The starting design is a nanobody of 113 residues directed at ribonuclease P protein component 4 from Nanoarchaeota. All structures and binding effects described here are computed, not measured.

Target sequence: MKQKKSKYIYDNIAIDRIRYLYKLSIENIDNIDLSRRYIFILWKIKNKARIRLPDDIRNKFCKRCYTPWIIGKTLRIRIRKGRIIYSCLYCGKVKRFIIRKNLKNI

Starting design: QVQLVESGGGLVQPGRSLRLSCAASGYSFRFAAMAWYRQAPGKQRELVASITSDGDTNYADSVKGRFTISRDNGKNTVYLQMNSLKPEDTAVYYCNVGGNFYWGQGTQVTVSS

Backbone model:
């Protein structure tokens, strides 16, 4: 009981810090080194707390170079032959995933 | 920051046409592929059509030849022209960027005699 309640409190604090750091990264996109540092910090918090990133953040940055993704500035999104292709415009990493023709539980 | 707003849904008879619009804001529209999905009651959300930033299109087999996706980069808007509508097309239609990146709120299309 105590361990579960304590982890819940620490996870919520970690999530609040993660959301704040993500906001800072976007606000500072014109200083890309600072912006990427905020993403790197939130990634370390997520790993130390052993939590899953919020869904609205998890796919919003490059996991190779920690660049936050803003469509047209740091990210291009293509669709090719049933796949969605995210291209990081900072480091060139490509992330591909299959377009599910039917999505469960949206 | 990103907003996708669908409009143009309604109640129509079979064989008629509707045009859906999705106004996008908060990002550089021309750099992202866009898609329309639909979800009928009790069913999974399914891909209807997609369009690349360069204008290349793809369609679900069930709508090929009847539906046309297009985009106007000057108005930051993606369209879905739906011709020869069937009762099976009844669904909430959702505008989408990047798969799970952002979704609109949806617009209802009902095809009923």
């Amino acid at each position: 009981m105590k361990q579960k309640k304590s982890k819940y409190i620490y996870d919520n604090i970690a999530i609040d810090r993660i959301r704040y750091l993500y906001k800072l990264s976007i606000e500072n996109i014109d200083n890309i080194d600072l912006s990427r540092r905020y993403i790197f910090i939130l990634w370390k918090i997520k790993n130390k707390a052993r939590i899953r990133l919020p869904d609205d953040i998890r796919n919003k940055f490059c996991k190779r170079c920690y660049t936050p993704w803003i469509i047209g500035k740091t990210l291009r999104i293509r669709i090719r032959k049933g796949r969605i292709i995210y291209s990081c415009l900072y480091c060139g990493k490509v992330k591909r995933f299959i377009i599910r023709k039917n999505l469960k539980n949206i | 920051q990103v907003q996708l707003v669908e409009s143009g849904g309604g109640l129509v008879q079979p064989g008629r046409s509707l045009r859906l619009s999705c106004a996008a804001s908060g990002y550089s529209f021309r750099f992202a592929a866009m898609a329309w999905y639909r979800q009928a009651p009790g069913k999974q959300r399914e891909l209807v059509a997609s369009i690349t930033s360069d204008g290349d299109t793809n369609y679900a087999d069930s709508v090929k030849g009847r539906f046309t996706i297009s985009r106007d980069n000057g108005k930051n808007t993606v369209y879905l022209q739906m011709n020869s509508l069937k009762p099976e097309d009844t669904a909430v239609y959702y505008c989408n960027v990047g798969g799970n990146f952002y979704w609109g709120q949806g617009t209802q299309v009902t095809v009923s005699s």

Residues are numbered sequentially along each chain, not by an antibody scheme. The binder's CDR1 forms backbone hydrogen bonds with target I71 and strand residue I77. In CDR3, F101 nestles among target K60, W69, I71, L75, I77 and Y86. The binder's framework holds the target's tail, with R45 and L47 bonding to the backbone of target L103 and K101. Each trial is compared with the baseline, the best design so far.

Trial 1. Binder G99, in CDR3, only grazes target I84. What is the verdict on G99F?

Result: Predicted to be detrimental, with no reliable pose. A bulky ring may be hard to fit beside the target's strands.

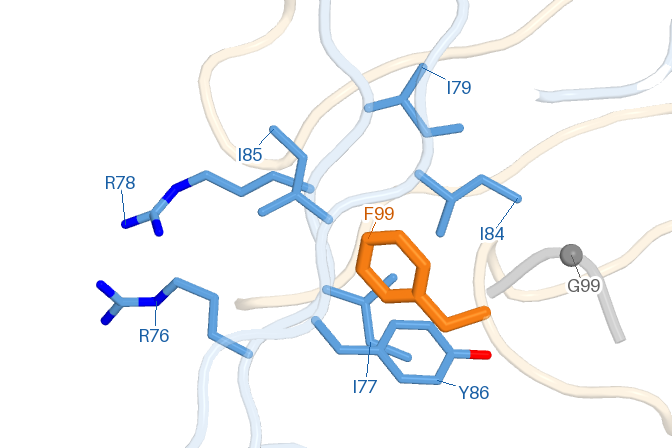
G99F is laid onto the baseline pose near target I84 and Y86, with the old side chain gray, the new one orange and target residues blue. The close-ups each come from a single predicted structure, whose polar contacts are dashed; the text goes by what most predictions agree on, which may be fewer bonds.

Trial 2. Binder A33, in CDR1, shares a backbone hydrogen bond with target I77 and touches I79. If we introduce A33S, should we expect improvement?

Result: No, expect a decline. The pose becomes uncertain. Even a small hydroxyl may be unwelcome against the nonpolar target I79.

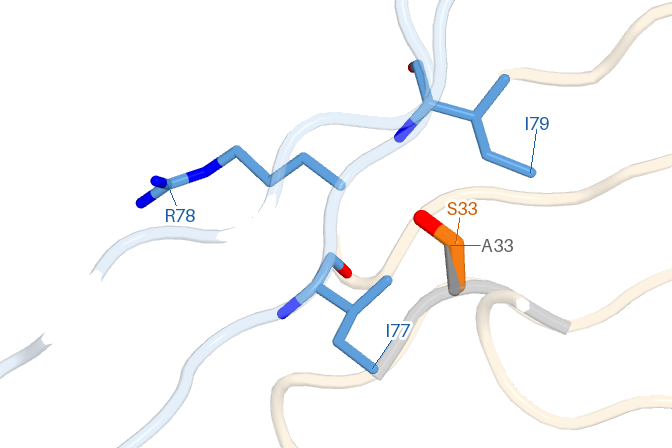
A33S is laid onto the baseline pose beside target I77, R78 and I79.

Trial 3. Binder S50, in CDR2, scarcely reaches target I79. Can the S50N variant out-bind the baseline?

Result: Yes, it is predicted to, by a wide margin. N50 rests against target I79, while binder Q44 loses contact with target L103. The slightly longer side chain probably fills a gap, though this modest contact hardly explains so large a gain. S50N is carried forward.

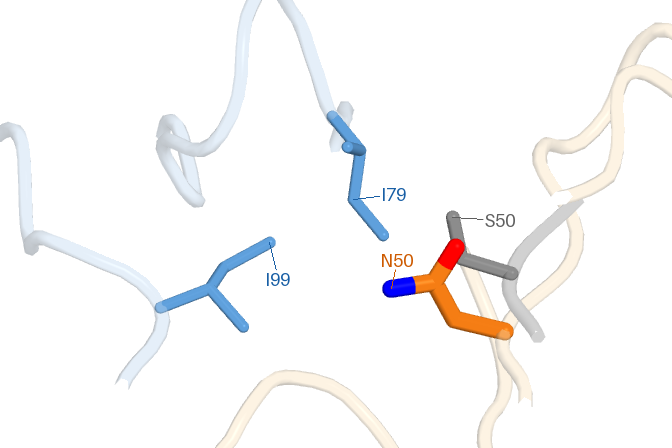
S50N is shown with target I79 and I99.

Trial 4. Binder F31, in CDR1, lies against target G72 and R76 and bonds to I77 backbone to backbone. Gain, loss or no change from F31K?

Result: A large predicted loss, and no dependable pose. Lysine puts a positive charge next to target R76, which probably repels it.

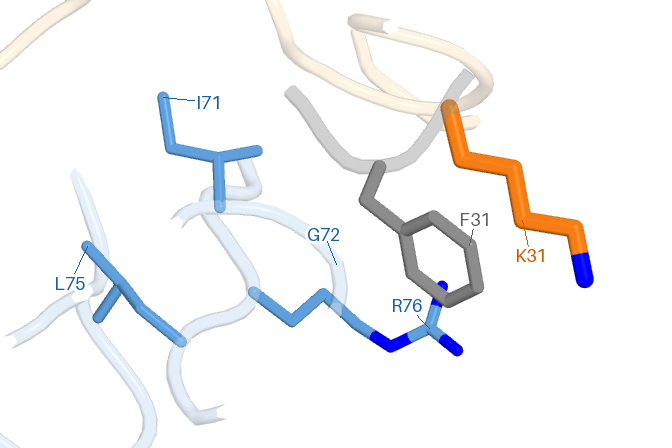
F31K is laid onto the baseline pose near target G72 and R76.

Trial 5. Binder N50 touches target I79, and binder G99 brushes target I84. Is N50R with G99E likely to harm binding?

Result: Yes, likely very harmful. The binder adopts a different pose, where E99 forms a salt bridge with target R76 and touches L89, while R50 has no lasting contact. A new salt bridge evidently need not make up for losing the original arrangement.

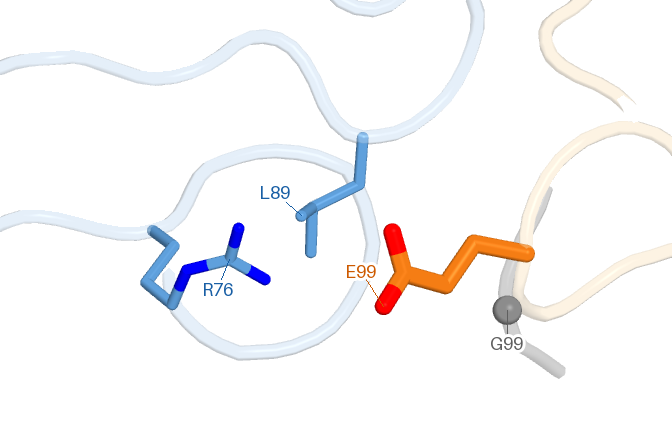
G99E is shown with target R76 and L89, the old binder laid onto the new pose.

Trial 6. Binder F101 fills the largely hydrophobic pocket around target W69, I77 and Y86, and its backbone bonds to target K60, which binder Y102 also touches. What is the verdict on F101Y with Y102E?

Result: Predicted to be strongly detrimental, with no trustworthy pose. Burying a hydroxyl in that pocket could be costly, but the glutamate may share the blame.

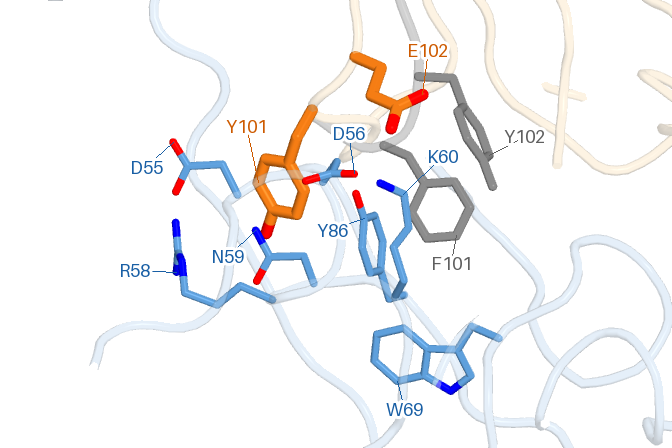
F101Y and Y102E are laid onto the baseline pose near target K60, W69 and Y86.

Trial 7. Binder S28, in CDR1, has a backbone hydrogen bond with target I71. If we introduce S28L, should the binder improve?

Result: No, expect no meaningful change. L28 keeps the bond, which needs no particular side chain, and adds a contact with target G72 that seems worth little. The baseline stays.

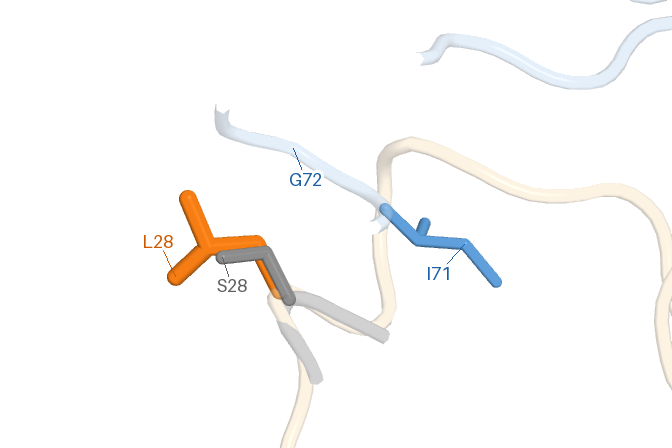
S28L is shown with target I71 and G72.

Trial 8. Binder N50 sits against target I79, and the backbone of binder G98, in CDR3, bonds to target Y86. Can the variant with N50K and G98Y out-bind the baseline?

Result: No, it is predicted to fall far short, and its placement is unclear. Tyrosine may crowd the close approach that glycine allows, or lysine may suit this isoleucine-rich patch poorly.

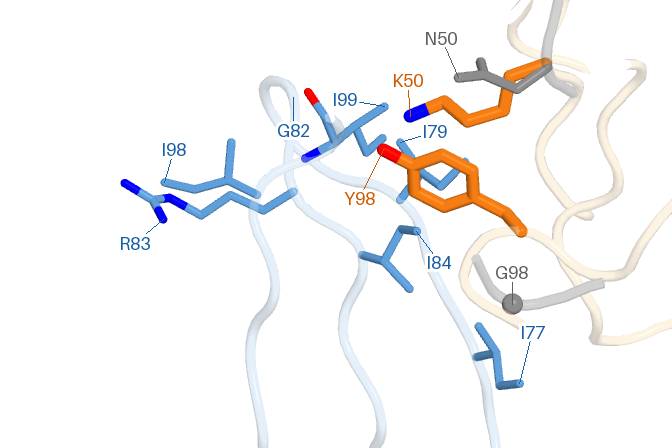
G98Y and N50K are laid onto the baseline pose near target I77, I79 and I84.

Trial 9. Binder F31 contacts target G72, R76 and I77, while binder T52, in CDR2, only skims target I79. Gain, loss or no change from F31Y with T52N?

Result: A predicted gain. Y31 keeps the same contacts. N52 leans on target I79 and hydrogen-bonds to its backbone, and binder A33 now reaches target R78. An amide suits an exposed strand edge, so the new bond is a plausible cause, though neither replacement is tested alone. Both are carried forward.

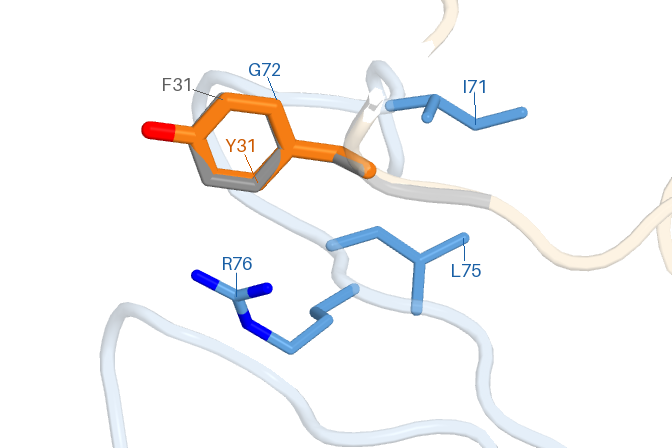
F31Y is shown with target G72 and R76.

Trial 10. Binder A33 now touches target R78 and I79, alongside its backbone bond with I77. Is A33T likely to harm binding?

Result: Yes, likely very harmful, and no convincing pose emerges. Like serine, threonine brings a hydroxyl, and its branch may also obstruct the backbone pairing.

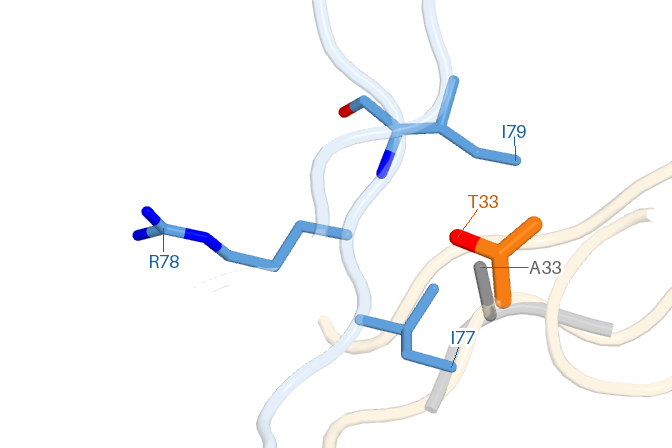
A33T is laid onto the baseline pose beside target I77, R78 and I79.

Trial 11. Binder Y31 lies against target G72 and R76, and binder N50 against target I79. What is the verdict on Y31W with N50M?

Result: Predicted to be detrimental. W31 retains the old contacts, M50 spreads across target I79, I84 and I99, and binder Y102 reaches target I71. However, binder S28 loses its bond with target I71, and binder Q44 leaves target N102. The larger side chains may nudge the binder out of its best fit.

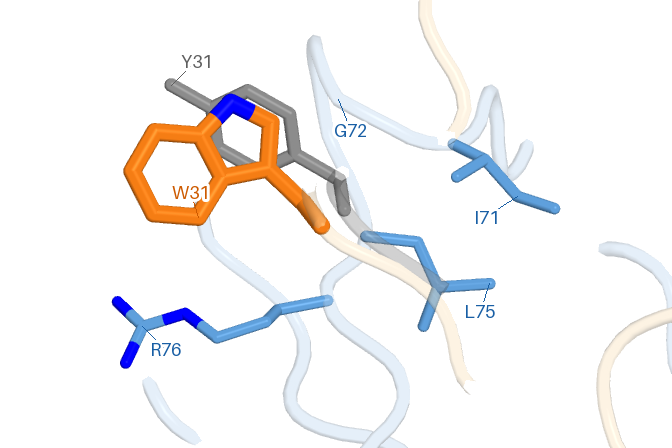
Y31W is shown with target I71, G72 and R76.

Trial 12. Binder Y31 covers target G72 and R76, and binder G99 hardly meets target I84. If we introduce Y31T with G99A, should we expect improvement?

Result: No, expect a decline. T31 keeps the I77 bond and adds one to the backbone of target G72, but no longer touches R76. A99 meets target I84 and F97 and bonds to Y86 through its backbone. Among other shifts, binder A32 loses target I71. These losses may outweigh the added contacts.

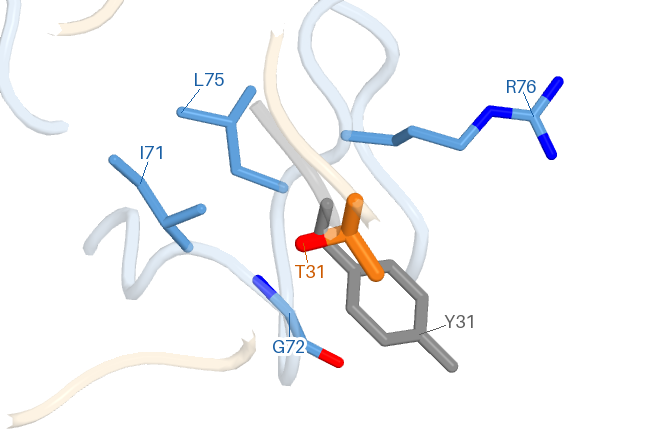
Y31T is shown with target G72 and R76.

Trial 13. Binder A33 adjoins target I77 to I79, and binder F101 occupies the pocket by target W69 and Y86. Can the variant with A33W and F101I out-bind the baseline?

Result: No, it is expected to fall far short, with no credible pose. Tryptophan is probably too big where even serine is disfavored, and isoleucine may underfill the pocket.

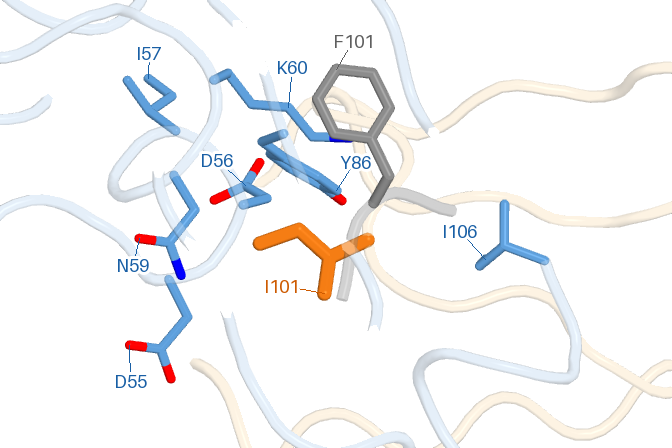
F101I is shown with target D55, N59, K60 and Y86.

Trial 14. Binder Y27, in CDR1, rests on target I71, and binder A33 on target R78 and I79. Gain, loss or no change from Y27L with A33F?

Result: A large predicted loss, and the pose is unresolved. Crowding at position 33 would fit the earlier trials, but the leucine's effect cannot be separated.

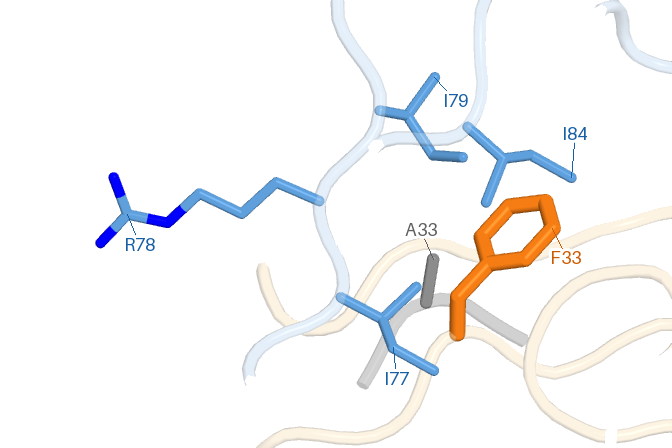
A33F is shown with target I77, R78 and I79.

Trial 15. Binder Y31 touches target G72 and R76, and binder Y102, in CDR3, touches target K60. Is Y31M with Y102G likely to harm binding?

Result: No, likely beneficial. M31 preserves the contacts of Y31, so a ring appears unnecessary there. G102 makes no steady contact, but binder N100 gains backbone and side-chain hydrogen bonds to target Y86, and binder N52 reaches target R78. The backbone bonds from binder S28 to target I71 and from binder F101 to target K60 disappear. Glycine may let CDR3 resettle, although either replacement could be responsible. Both are carried forward.

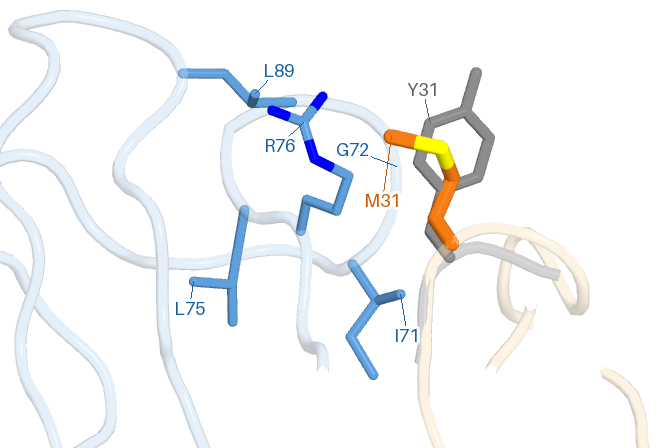
Y31M is shown with target G72, R76 and L89.

Trial 16. Binder S28 now just brushes target I71 and G72, and binder G98 still bonds to target Y86. What is the verdict on S28R with G98K?

Result: Predicted to be strongly detrimental, with no settled pose. Both add positive charge toward a basic target, and lysine, like tyrosine earlier, may not fit at position 98.

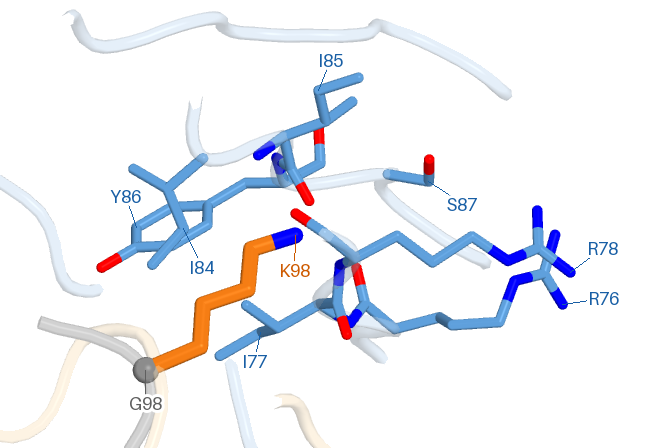
G98K is laid onto the baseline pose near target R76, R78 and Y86.

Trial 17. Binder Y27 leans on target I71. If we introduce Y27R, should the binder improve?

Result: No, expect a decline. R27 touches target I70 instead, and binder A33 loses target R78, though binder N100 adds contact with target Y86. The aromatic ring probably covers target I71 better than a charged chain can.

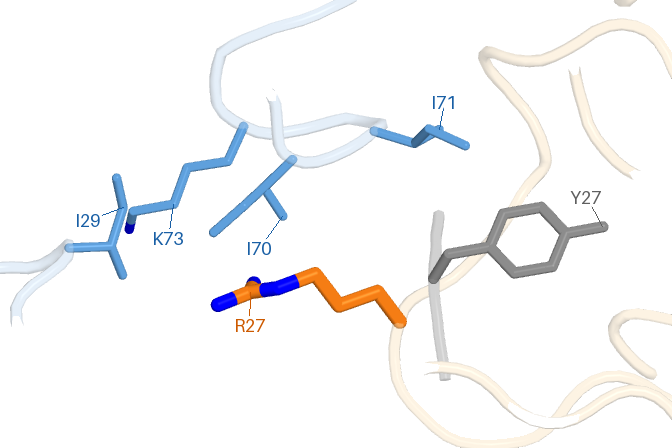
Y27R is shown with target I70, I71 and K73.

Trial 18. Binder G99 lightly touches target I84 and Y86. Can the G99D variant out-bind the baseline?

Result: No, the prediction is about a tie. D99 remains marginal to the interface and forms no salt bridge, while binder Q44 picks up target K104. A short side chain can apparently fit here without helping. The baseline stays.

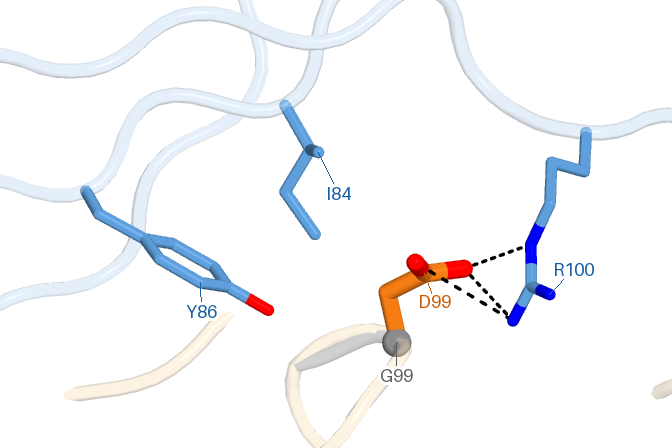
G99D is shown with target I84, Y86 and R100.

Trial 19. Binder S28 grazes target I71 and G72, and binder I51, in CDR2, grazes target I79. Gain, loss or no change from S28G with I51V?

Result: A predicted loss. G28 touches as lightly as before, and V51 has no steady contact. Binder N100 adds contact with target Y86, but binder F101 loses target W69. Trimming these side chains may loosen the loops, though the contacts leave the cause unclear.

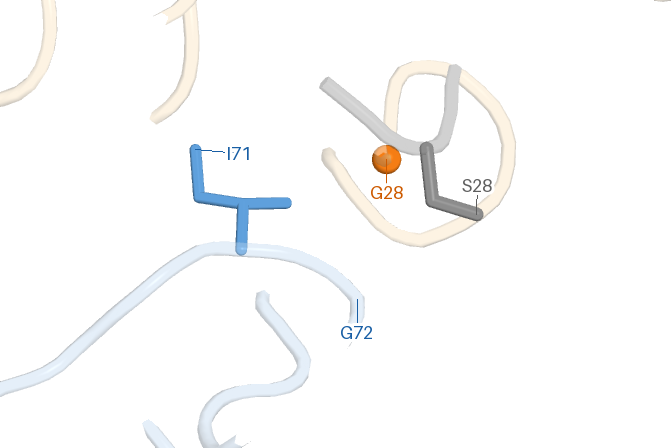
S28G is shown with target I71 and G72.

The best design is the one from trial 15, carrying F31M, S50N, T52N and Y102G. It is predicted to bind far better than the start, and its interface is modelled with confidence.

Final design: QVQLVESGGGLVQPGRSLRLSCAASGYSFRMAAMAWYRQAPGKQRELVANINSDGDTNYADSVKGRFTISRDNGKNTVYLQMNSLKPEDTAVYYCNVGGNFGWGQGTQVTVSS

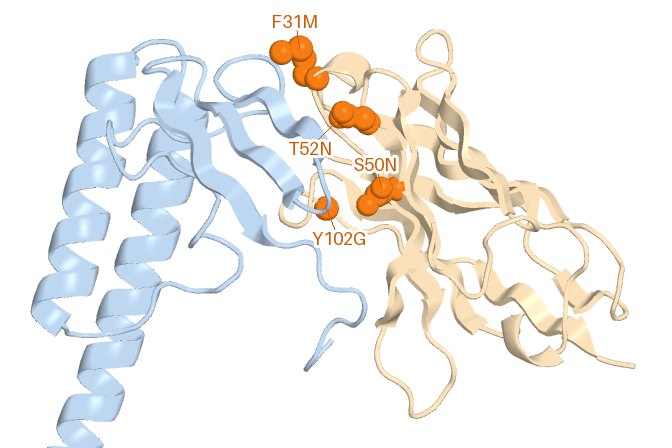
The final complex is shown with the target pale blue, the binder pale orange and the side chains that differ from the start as orange spheres.

What does this target want from a binder? The predictions favor close backbone pairing of binder positions 31 and 33 with target I77. Position 33 does best as alanine, and position 31 with an uncharged side chain, such as methionine, tyrosine or phenylalanine, that reaches target R76. Asparagine at 50, against target I79, gives the clearest gain, and asparagine at 52 can bond to that residue's backbone. Tyrosine at 27 covers target I71.

In CDR3, the predictions favor keeping F101 in its hydrophobic pocket and G98 and N100 bonded to target Y86, although F101 and G98 are only replaced in paired trials and N100 never is. Position 102 needs no side chain. Binder Y37, R45, L47 and W103 hold the target's tail and remain untested.

The predictions advise against hydroxyls or bulk at 33, large side chains at 98 and 99, and added positive charge facing this basic surface. Extra contacts alone are no assurance of better predicted binding.